# Side-chain replacements in a minibinder against an Alteromonadales porin family protein

The target was a porin family protein from Alteromonadales.

Target sequence: MKKFSMSLVAALSLCLPLTANANVQLGLGIDKGLGISAQIDNVQLFAGNDGVSLDYKFEQGTFKQNAPFSWYIAAGAYAGEHDYGLRVPFGIKLHFAKGWHLYGQLAPQLEMHDDDHRNDDDELQFGLSTAIGVRYSF

Starting binder sequence: DLYDFFRELLENEDYEYGKYVVLFFFVVFEHKFGPKNPEVREKFREFFRRFLDGEGEEALRDFFDFLLR

In silico complex, binder last:
């Protein structure tokens, strides 16, 4: 009971009081496992069965041709089952229906691998993570 | 329909970056689903090869037909 169930409940609880004054997007995705993806203004959250993440979008925009897609760049941190670290997600949102969007992101990341069975062979490594999912905007 | 949405991104020349958006999402798909199944990984490789050869519409259709099997 002190694993994903607690994290999932906490994430949902945090979303409820914020909806009164913020742009909230909630959905499902595959990032650190299968889980819940949320955006609240410029903060991107994910909580799944392989981990959690928190990112802040510091750049975002649209394309001039009124295309149904937009981009963002964020920076954040994640904690997974086997590693934790920092990442810089680059993402694209596809607005395929009213209130719905599909998102995909590629995130270069600095990984600290949790090798409990070894001495200090747990140096920082470079990696690439991806995420994909669907969200609804309230 | 998601296939129709991606096909529109490829075909509509008014979307200057549409084909790159499709490519971006397929790279994400391949990274998430490719390592788990060799047949799926091969289908992604075939898609990317045909996309680079200019056969993007056919590659997209064949990939979605594979998914619906």
């Amino acid at each position: 009971m002190k694993k994903f169930s607690m994290s999932l409940v906490a994430a949902l609880s945090l979303c409820l009081p914020l909806t009164a004054n913020a742009n909230v997007q909630l959905g499902l995705g595959i990032d650190k496992g299968l889980g819940i993806s949320a955006q609240i203004d410029n903060v991107q959250l994910f909580a799944g069965n392989d981990g959690v993440s928190l990112d802040y979008k510091f750049e975002q925009g649209t394309f001039k041709q009124n295309a149904p897609f937009s981009w963002y760049i964020a920076a954040g941190a994640y904690a997974g089952e086997h590693d934790y670290g920092l990442r810089v997600p680059f993402g694209i949102k596809l607005h395929f229906a009213k209130g719905w969007h599909l998102y995909g992101q590629l995130a270069p990341q600095l990984e600290m691998h949790d090798d409990d069975h070894r001495n200090d062979d747990d140096e920082l490594q470079f990696g690439l993570s991806t995420a994909i999912g669907v969200r609804y905007s309230f | 329909d998601l296939y129709d949405f991606f096909r529109e991104l490829l075909e509509n020349e008014d979307y200057e970056y549409g084909k790159y958006v499709v490519l971006f999402f397929f790279v994400v798909f391949e990274h998430k689903f490719g390592p788990k199944n060799p047949e799926v990984r091969e289908k992604f490789r075939e898609f990317f090869r045909r996309f680079l050869d200019g056969e993007g519409e056919e590659a997209l259709r064949d990939f979605f037909d594979f998914l619906l099997r």

All structures and binding outcomes described here were computed, not measured.

## Trial 1: Y15M, V21F and F29W

Binder loop residue Y15 lay against target A67, P68 and F69. In binder helix 2, V21 touched target F69 and I92, and F29 touched target I132. Owing to Y15M, V21F and F29W, the predicted complex weakened greatly. The variant could not be placed reliably on the target. The larger helix residues may have crowded the interface, but no replacement was isolated.

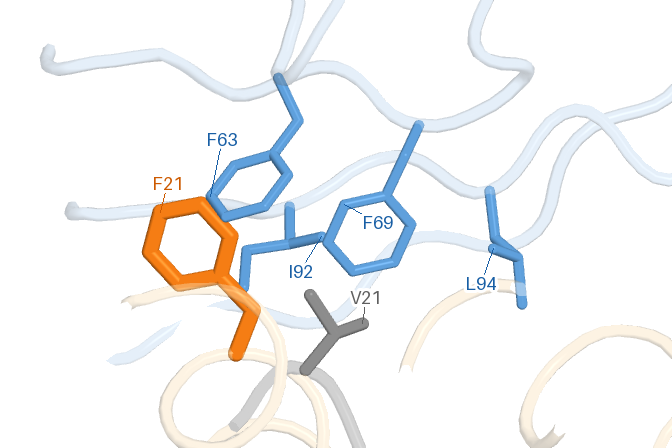
V21F near target F63, F69, I92 and L94, with the old side chain gray, the new one orange and target residues blue. Dashes in these pictures mark polar contacts in a single prediction; the text counts only contacts that most of the models share.

## Trial 2: F5M, Y15T and F24W

Besides Y15, this trial replaced binder F5 in helix 1, which touched target P68, L94 and F96, and F24 in helix 2, which covered target I92, G104, Q105 and L106. The replacements compromised predicted affinity. No dependable binding arrangement emerged, possibly because three aromatic contacts were altered at once.

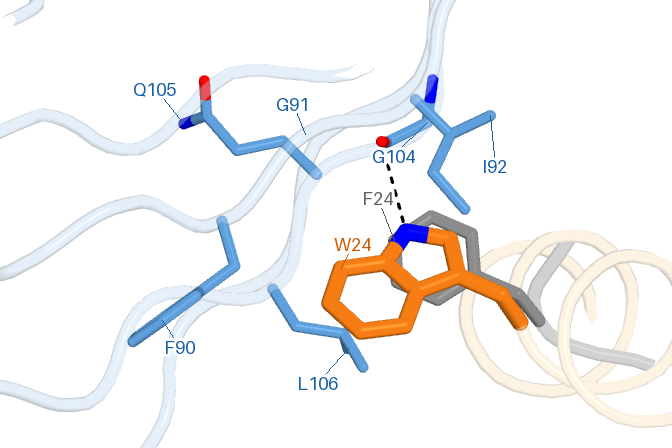
F24W near target I92, G104, Q105 and L106.

## Trial 3: D1S

The binder's N-terminal D1 had no lasting contact with the target. When D1S was introduced, predicted binding improved, and the variant became the working design. S1 made no lasting contact either, although binder F24 now reached target G91. Any benefit was probably indirect.

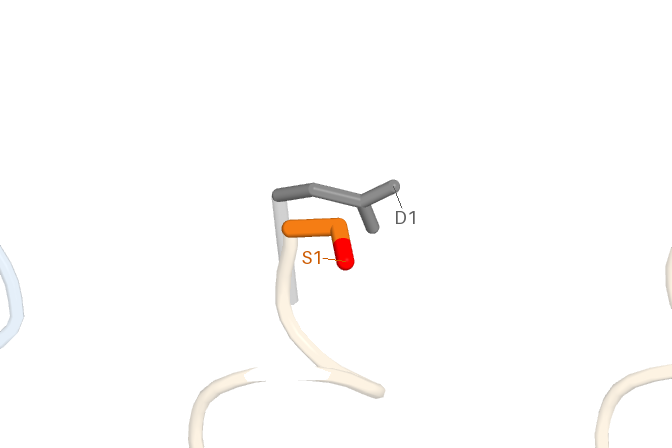
D1S, with no target residue near enough to be drawn.

## Trial 4: E16N

Binder loop residue E16 only grazed target K64. The E16N variant was predicted to destabilize binding. N16 held no steady contact. Binder L2 gained target F96, while F24 lost target G91 and F29 lost target I132. Removing a negative charge near the lysine may have cost a weak attraction.

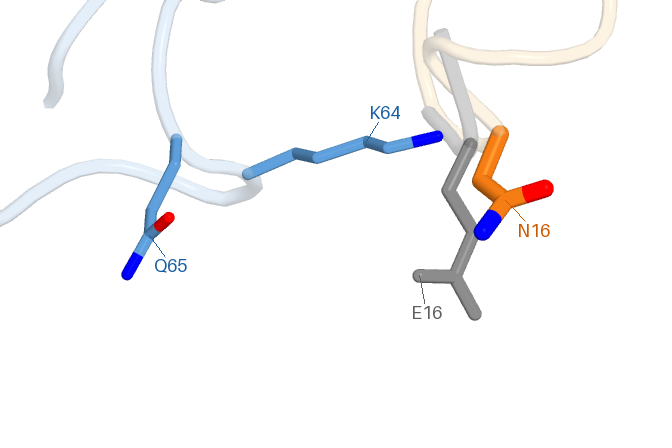
E16N near target K64 and Q65.

## Trial 5: F29L, K32Q and V40L

In binder helix 2, F29 touched target I132, while K32 lay against target I30 and T130 and hydrogen-bonded to the target backbone at D31 and T130. Binder V40, in helix 3, made no steady contact. With these replacements, the modelled complex strengthened, and all three were kept.

L29 still touched target I132. Q32 lost the bond to target D31 but retained the other contacts and added a hydrogen bond to the target T130 side chain. Its amide may suit that hydroxyl, although its contribution was not isolated.

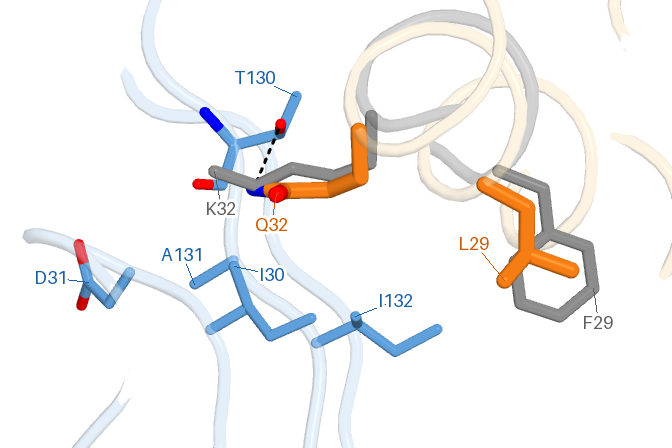
K32Q and F29L near target I30, D31, T130 and I132.

## Trial 6: L2I, F5Y and L29V

In binder helix 1, L2 brushed target L102, and F5 contacted target P68, L94, H95 and F96. Binder L29 rested on target I132. The replacements lowered predicted affinity. I2 remained marginal, Y5 lost target P68 and H95, and V29 scarcely reached target I132. Thinner packing at both sites was a plausible cause.

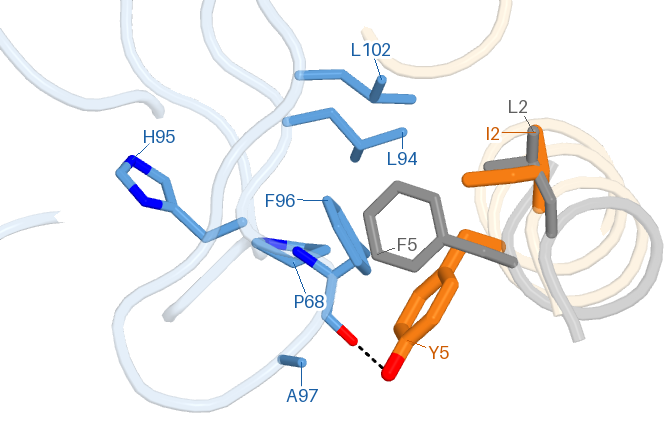
F5Y and L2I near target P68, L94, H95, F96 and L102.

## Trial 7: F6L and F24I

Binder F6, in helix 1, touched target L94, and F24 spanned target I92 and G104 through L106. When F6L and F24I entered the working design, predicted binding declined sharply. No reliable placement was found. Because glycine lacks a side chain, target G104 may leave a hollow that a phenyl ring fits better than isoleucine or tryptophan, though neither was tested alone.

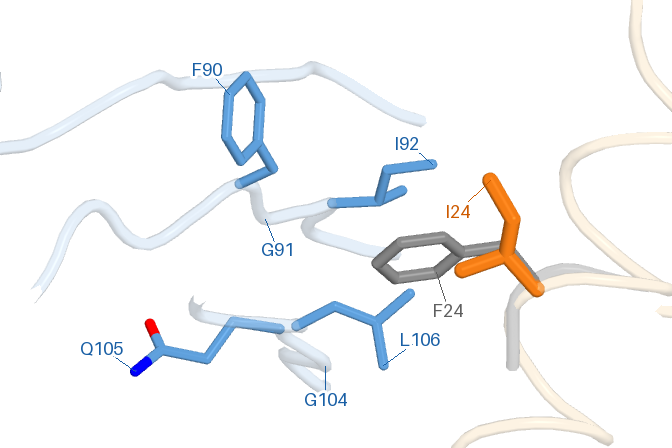
F24I, overlaid on the earlier design's pose, near target I92, G104, Q105 and L106.

## Trial 8: Y3L, V21I and V27I

Binder Y3, in helix 1, had no steady contact. In helix 2, V21 touched target F69 and I92, and V27 skimmed target L106. The combination was computed to be destabilizing for binding. I21 added target F63, but L3 and I27 held no contacts, and binder L9 lost target P68. Extra bulk at position 21 may have shifted the neighboring packing.

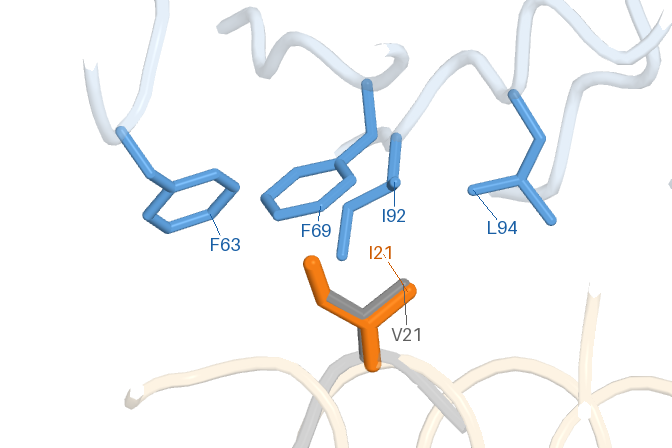
V21I near target F63, F69 and I92.

## Trial 9: F5I, Y15V and V21L

Binder F5, Y15 and V21 together covered target A67 through F69, I92, and L94 through F96. Owing to the three replacements, the predicted complex weakened. I5 retained only target L94 and F96, and V15 only target F69. L21 added target F63, but binder F6 and F25 both lost target L94. The losses around target P68 and L94 apparently outweighed gains elsewhere.

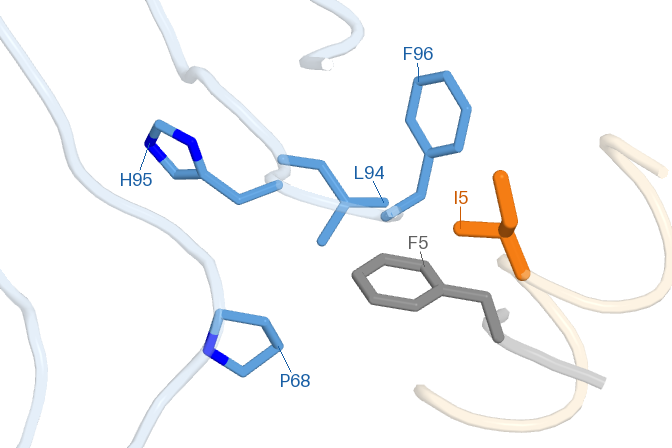
F5I near target P68, L94, H95 and F96.

## Trial 10: L9H, D14E and E16A

Binder L9, in helix 1, sat against target P68 and F69. In the binder loop, D14 grazed target Q65, and E16 grazed target F63, K64 and F69. The replacements reduced expected affinity. H9 kept both partners, but E14 and A16 had none. Among other shifts, binder F5 lost target H95 and F96, and Y15 lost target F69. Polar histidine may suit this nonpolar patch poorly, and the charge at position 16 was again removed.

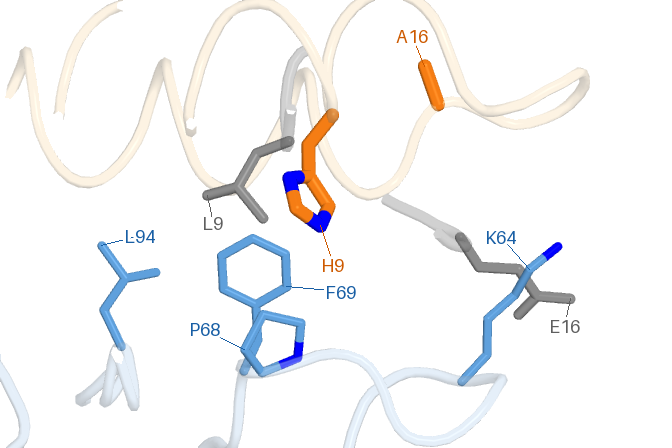
L9H and E16A near target K64, P68 and F69.

## Trial 11: F5R, E11R and E46D

Binder F5 touched target P68, L94, H95 and F96, whereas E11 in helix 1 and E46 in helix 3 had no steady contacts. When the replacements were introduced, predicted binding improved, and all were carried forward.

R5 lay against target P68, L94 and F96 and hydrogen-bonded to the backbone of target H95. Binder L2, L9 and F25 gained target F96, L94 and L102, respectively. Arginine probably preserved packing through its long stem while adding a polar anchor, although the other replacements may have contributed.

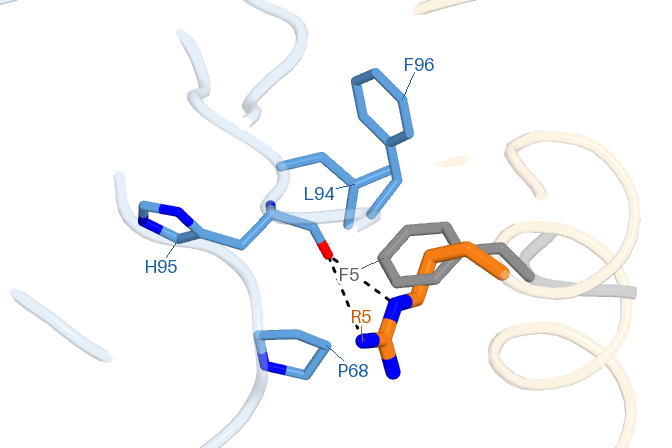
F5R near target P68, L94, H95 and F96.

## Trial 12: D14N and R69Q

Binder D14 lightly touched target Q65, and the binder's C-terminal R69 had no steady contact. The pair of replacements was predicted to stabilize binding and was kept. Contacts were unchanged and did not explain the gain.

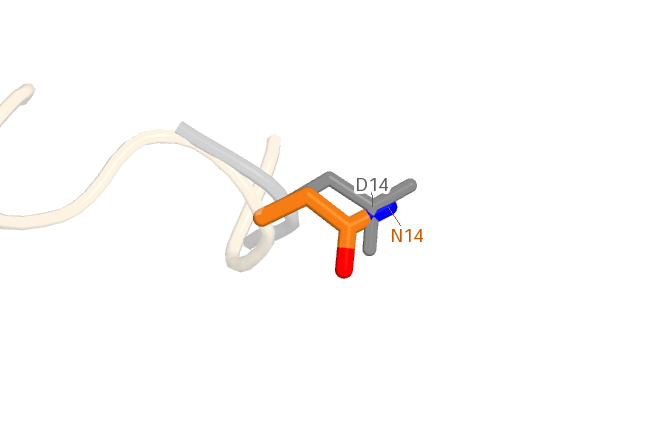
D14N, with no target residue near enough to be drawn.

## Trial 13: H31L and F51V

Binder H31, in helix 2, touched and hydrogen-bonded to target T130, while F51 in helix 3 had no steady partner. With H31L and F51V, the modelled complex strengthened, and both joined the working design. L31 touched target T130 without the hydrogen bond, and binder Q32 gained one to the backbone of target I30. The histidine's bond therefore appeared dispensable.

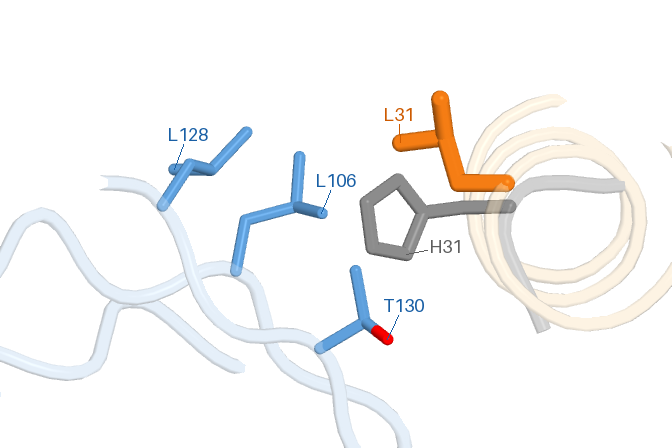
H31L near target L106, L128 and T130.

## Trial 14: L9V, Y15Q and V28S

Binder L9 touched target F69 and L94, Y15 covered target A67 through F69, and V28 in helix 2 met target L106. The replacements severely compromised predicted affinity. V9 lost target L94, Q15 and S28 made only glancing contacts, and binder Q32 lost a hydrogen bond to target T130. Reduced nonpolar packing at three sites was the likely cause.

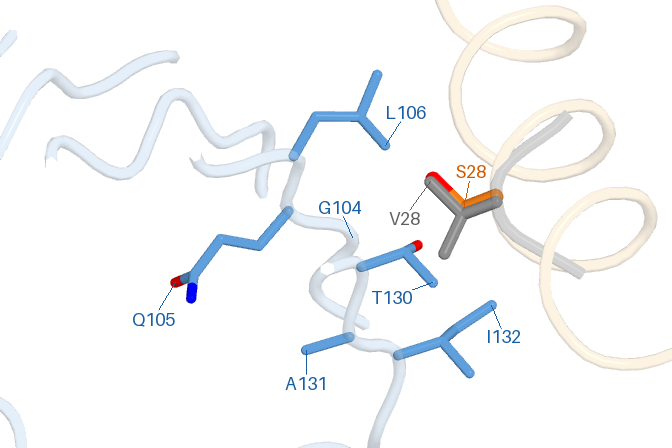
V28S near target G104, Q105, L106, T130 and A131.

## Trial 15: S1M and E16Y

Binder S1 brushed target F96, and E16 brushed target K64. When S1M and E16Y were introduced, predicted binding declined. M1 remained peripheral, and Y16 formed a backbone hydrogen bond with target Q65. That bond may not have compensated for the lost glutamate charge.

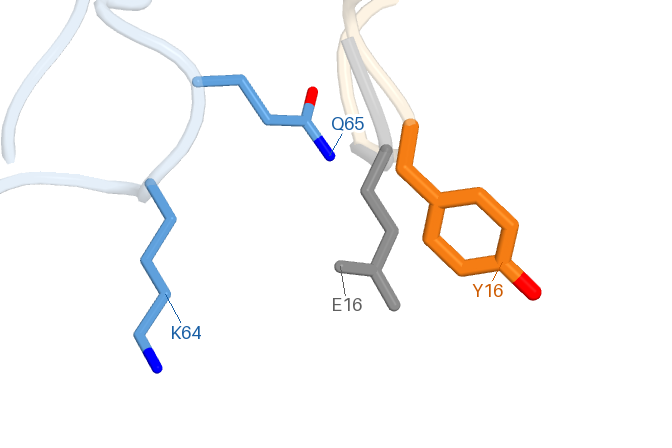
E16Y near target K64 and Q65.

## Trial 16: V28S and F33Y

In binder helix 2, V28 touched target L106 and F33 touched target I30. The variant was computed to be strongly destabilizing for binding. Y33 kept its contact, whereas S28 only skimmed target L106 and nearby residues. Both variants containing V28S fared very poorly, suggesting a need for a nonpolar side chain there, although V28S was never tested alone.

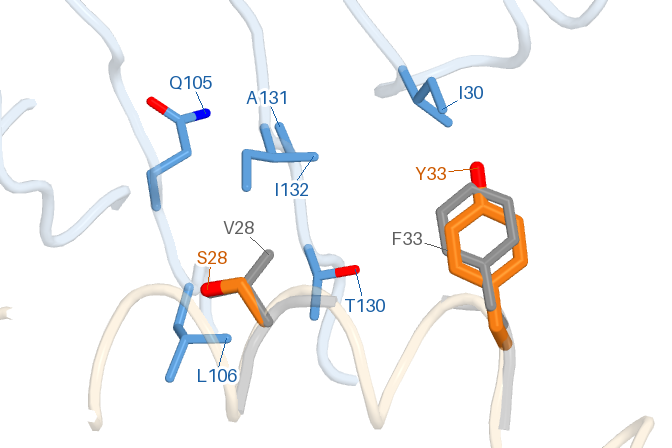
V28S and F33Y near target I30, L106, T130 and I132.

## The resulting design

The best design came from trial 13 and was predicted to bind far better than the start. It carried D1S, F5R, E11R, D14N, F29L, H31L, K32Q, V40L, E46D, F51V and R69Q.

Final sequence: SLYDRFRELLRNENYEYGKYVVLFFFVVLELQFGPKNPELREKFRDFFRRVLDGEGEEALRDFFDFLLQ

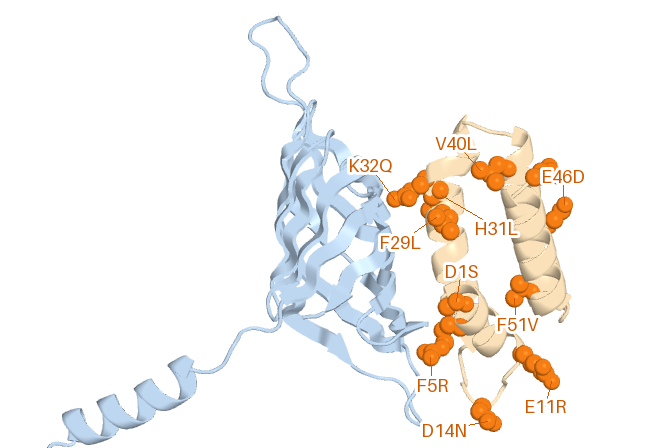
The final complex, with the target pale blue, the binder pale orange and side chains differing from the start as orange spheres.

## What the predictions favored

The predictions favored a nonpolar face on binder helix 2 against the target strands: compact valines at 21 and 28, phenylalanines at 24 and 25 over target I92 and G104, and leucines at 29 and 31 against target I132 and T130. Binder F33 covered target I30, and Q32 supplied hydrogen bonds beside it.

On binder helix 1, L2, F6 and L9 provided nonpolar packing, while R5 combined packing with a bond to the target backbone. In the binder loop, the favored design had aromatic Y15 over target A67 through F69, Y17 on target F63, and acidic E16 near target K64.

The predictions disfavored variants that enlarged binder V21, replaced Y15, E16 or F24, shortened L9 or L29, or made position 9 or 28 polar. Only D1S and E16N were tested singly, so the other preferences remained inferences from combined replacements and modelled contacts.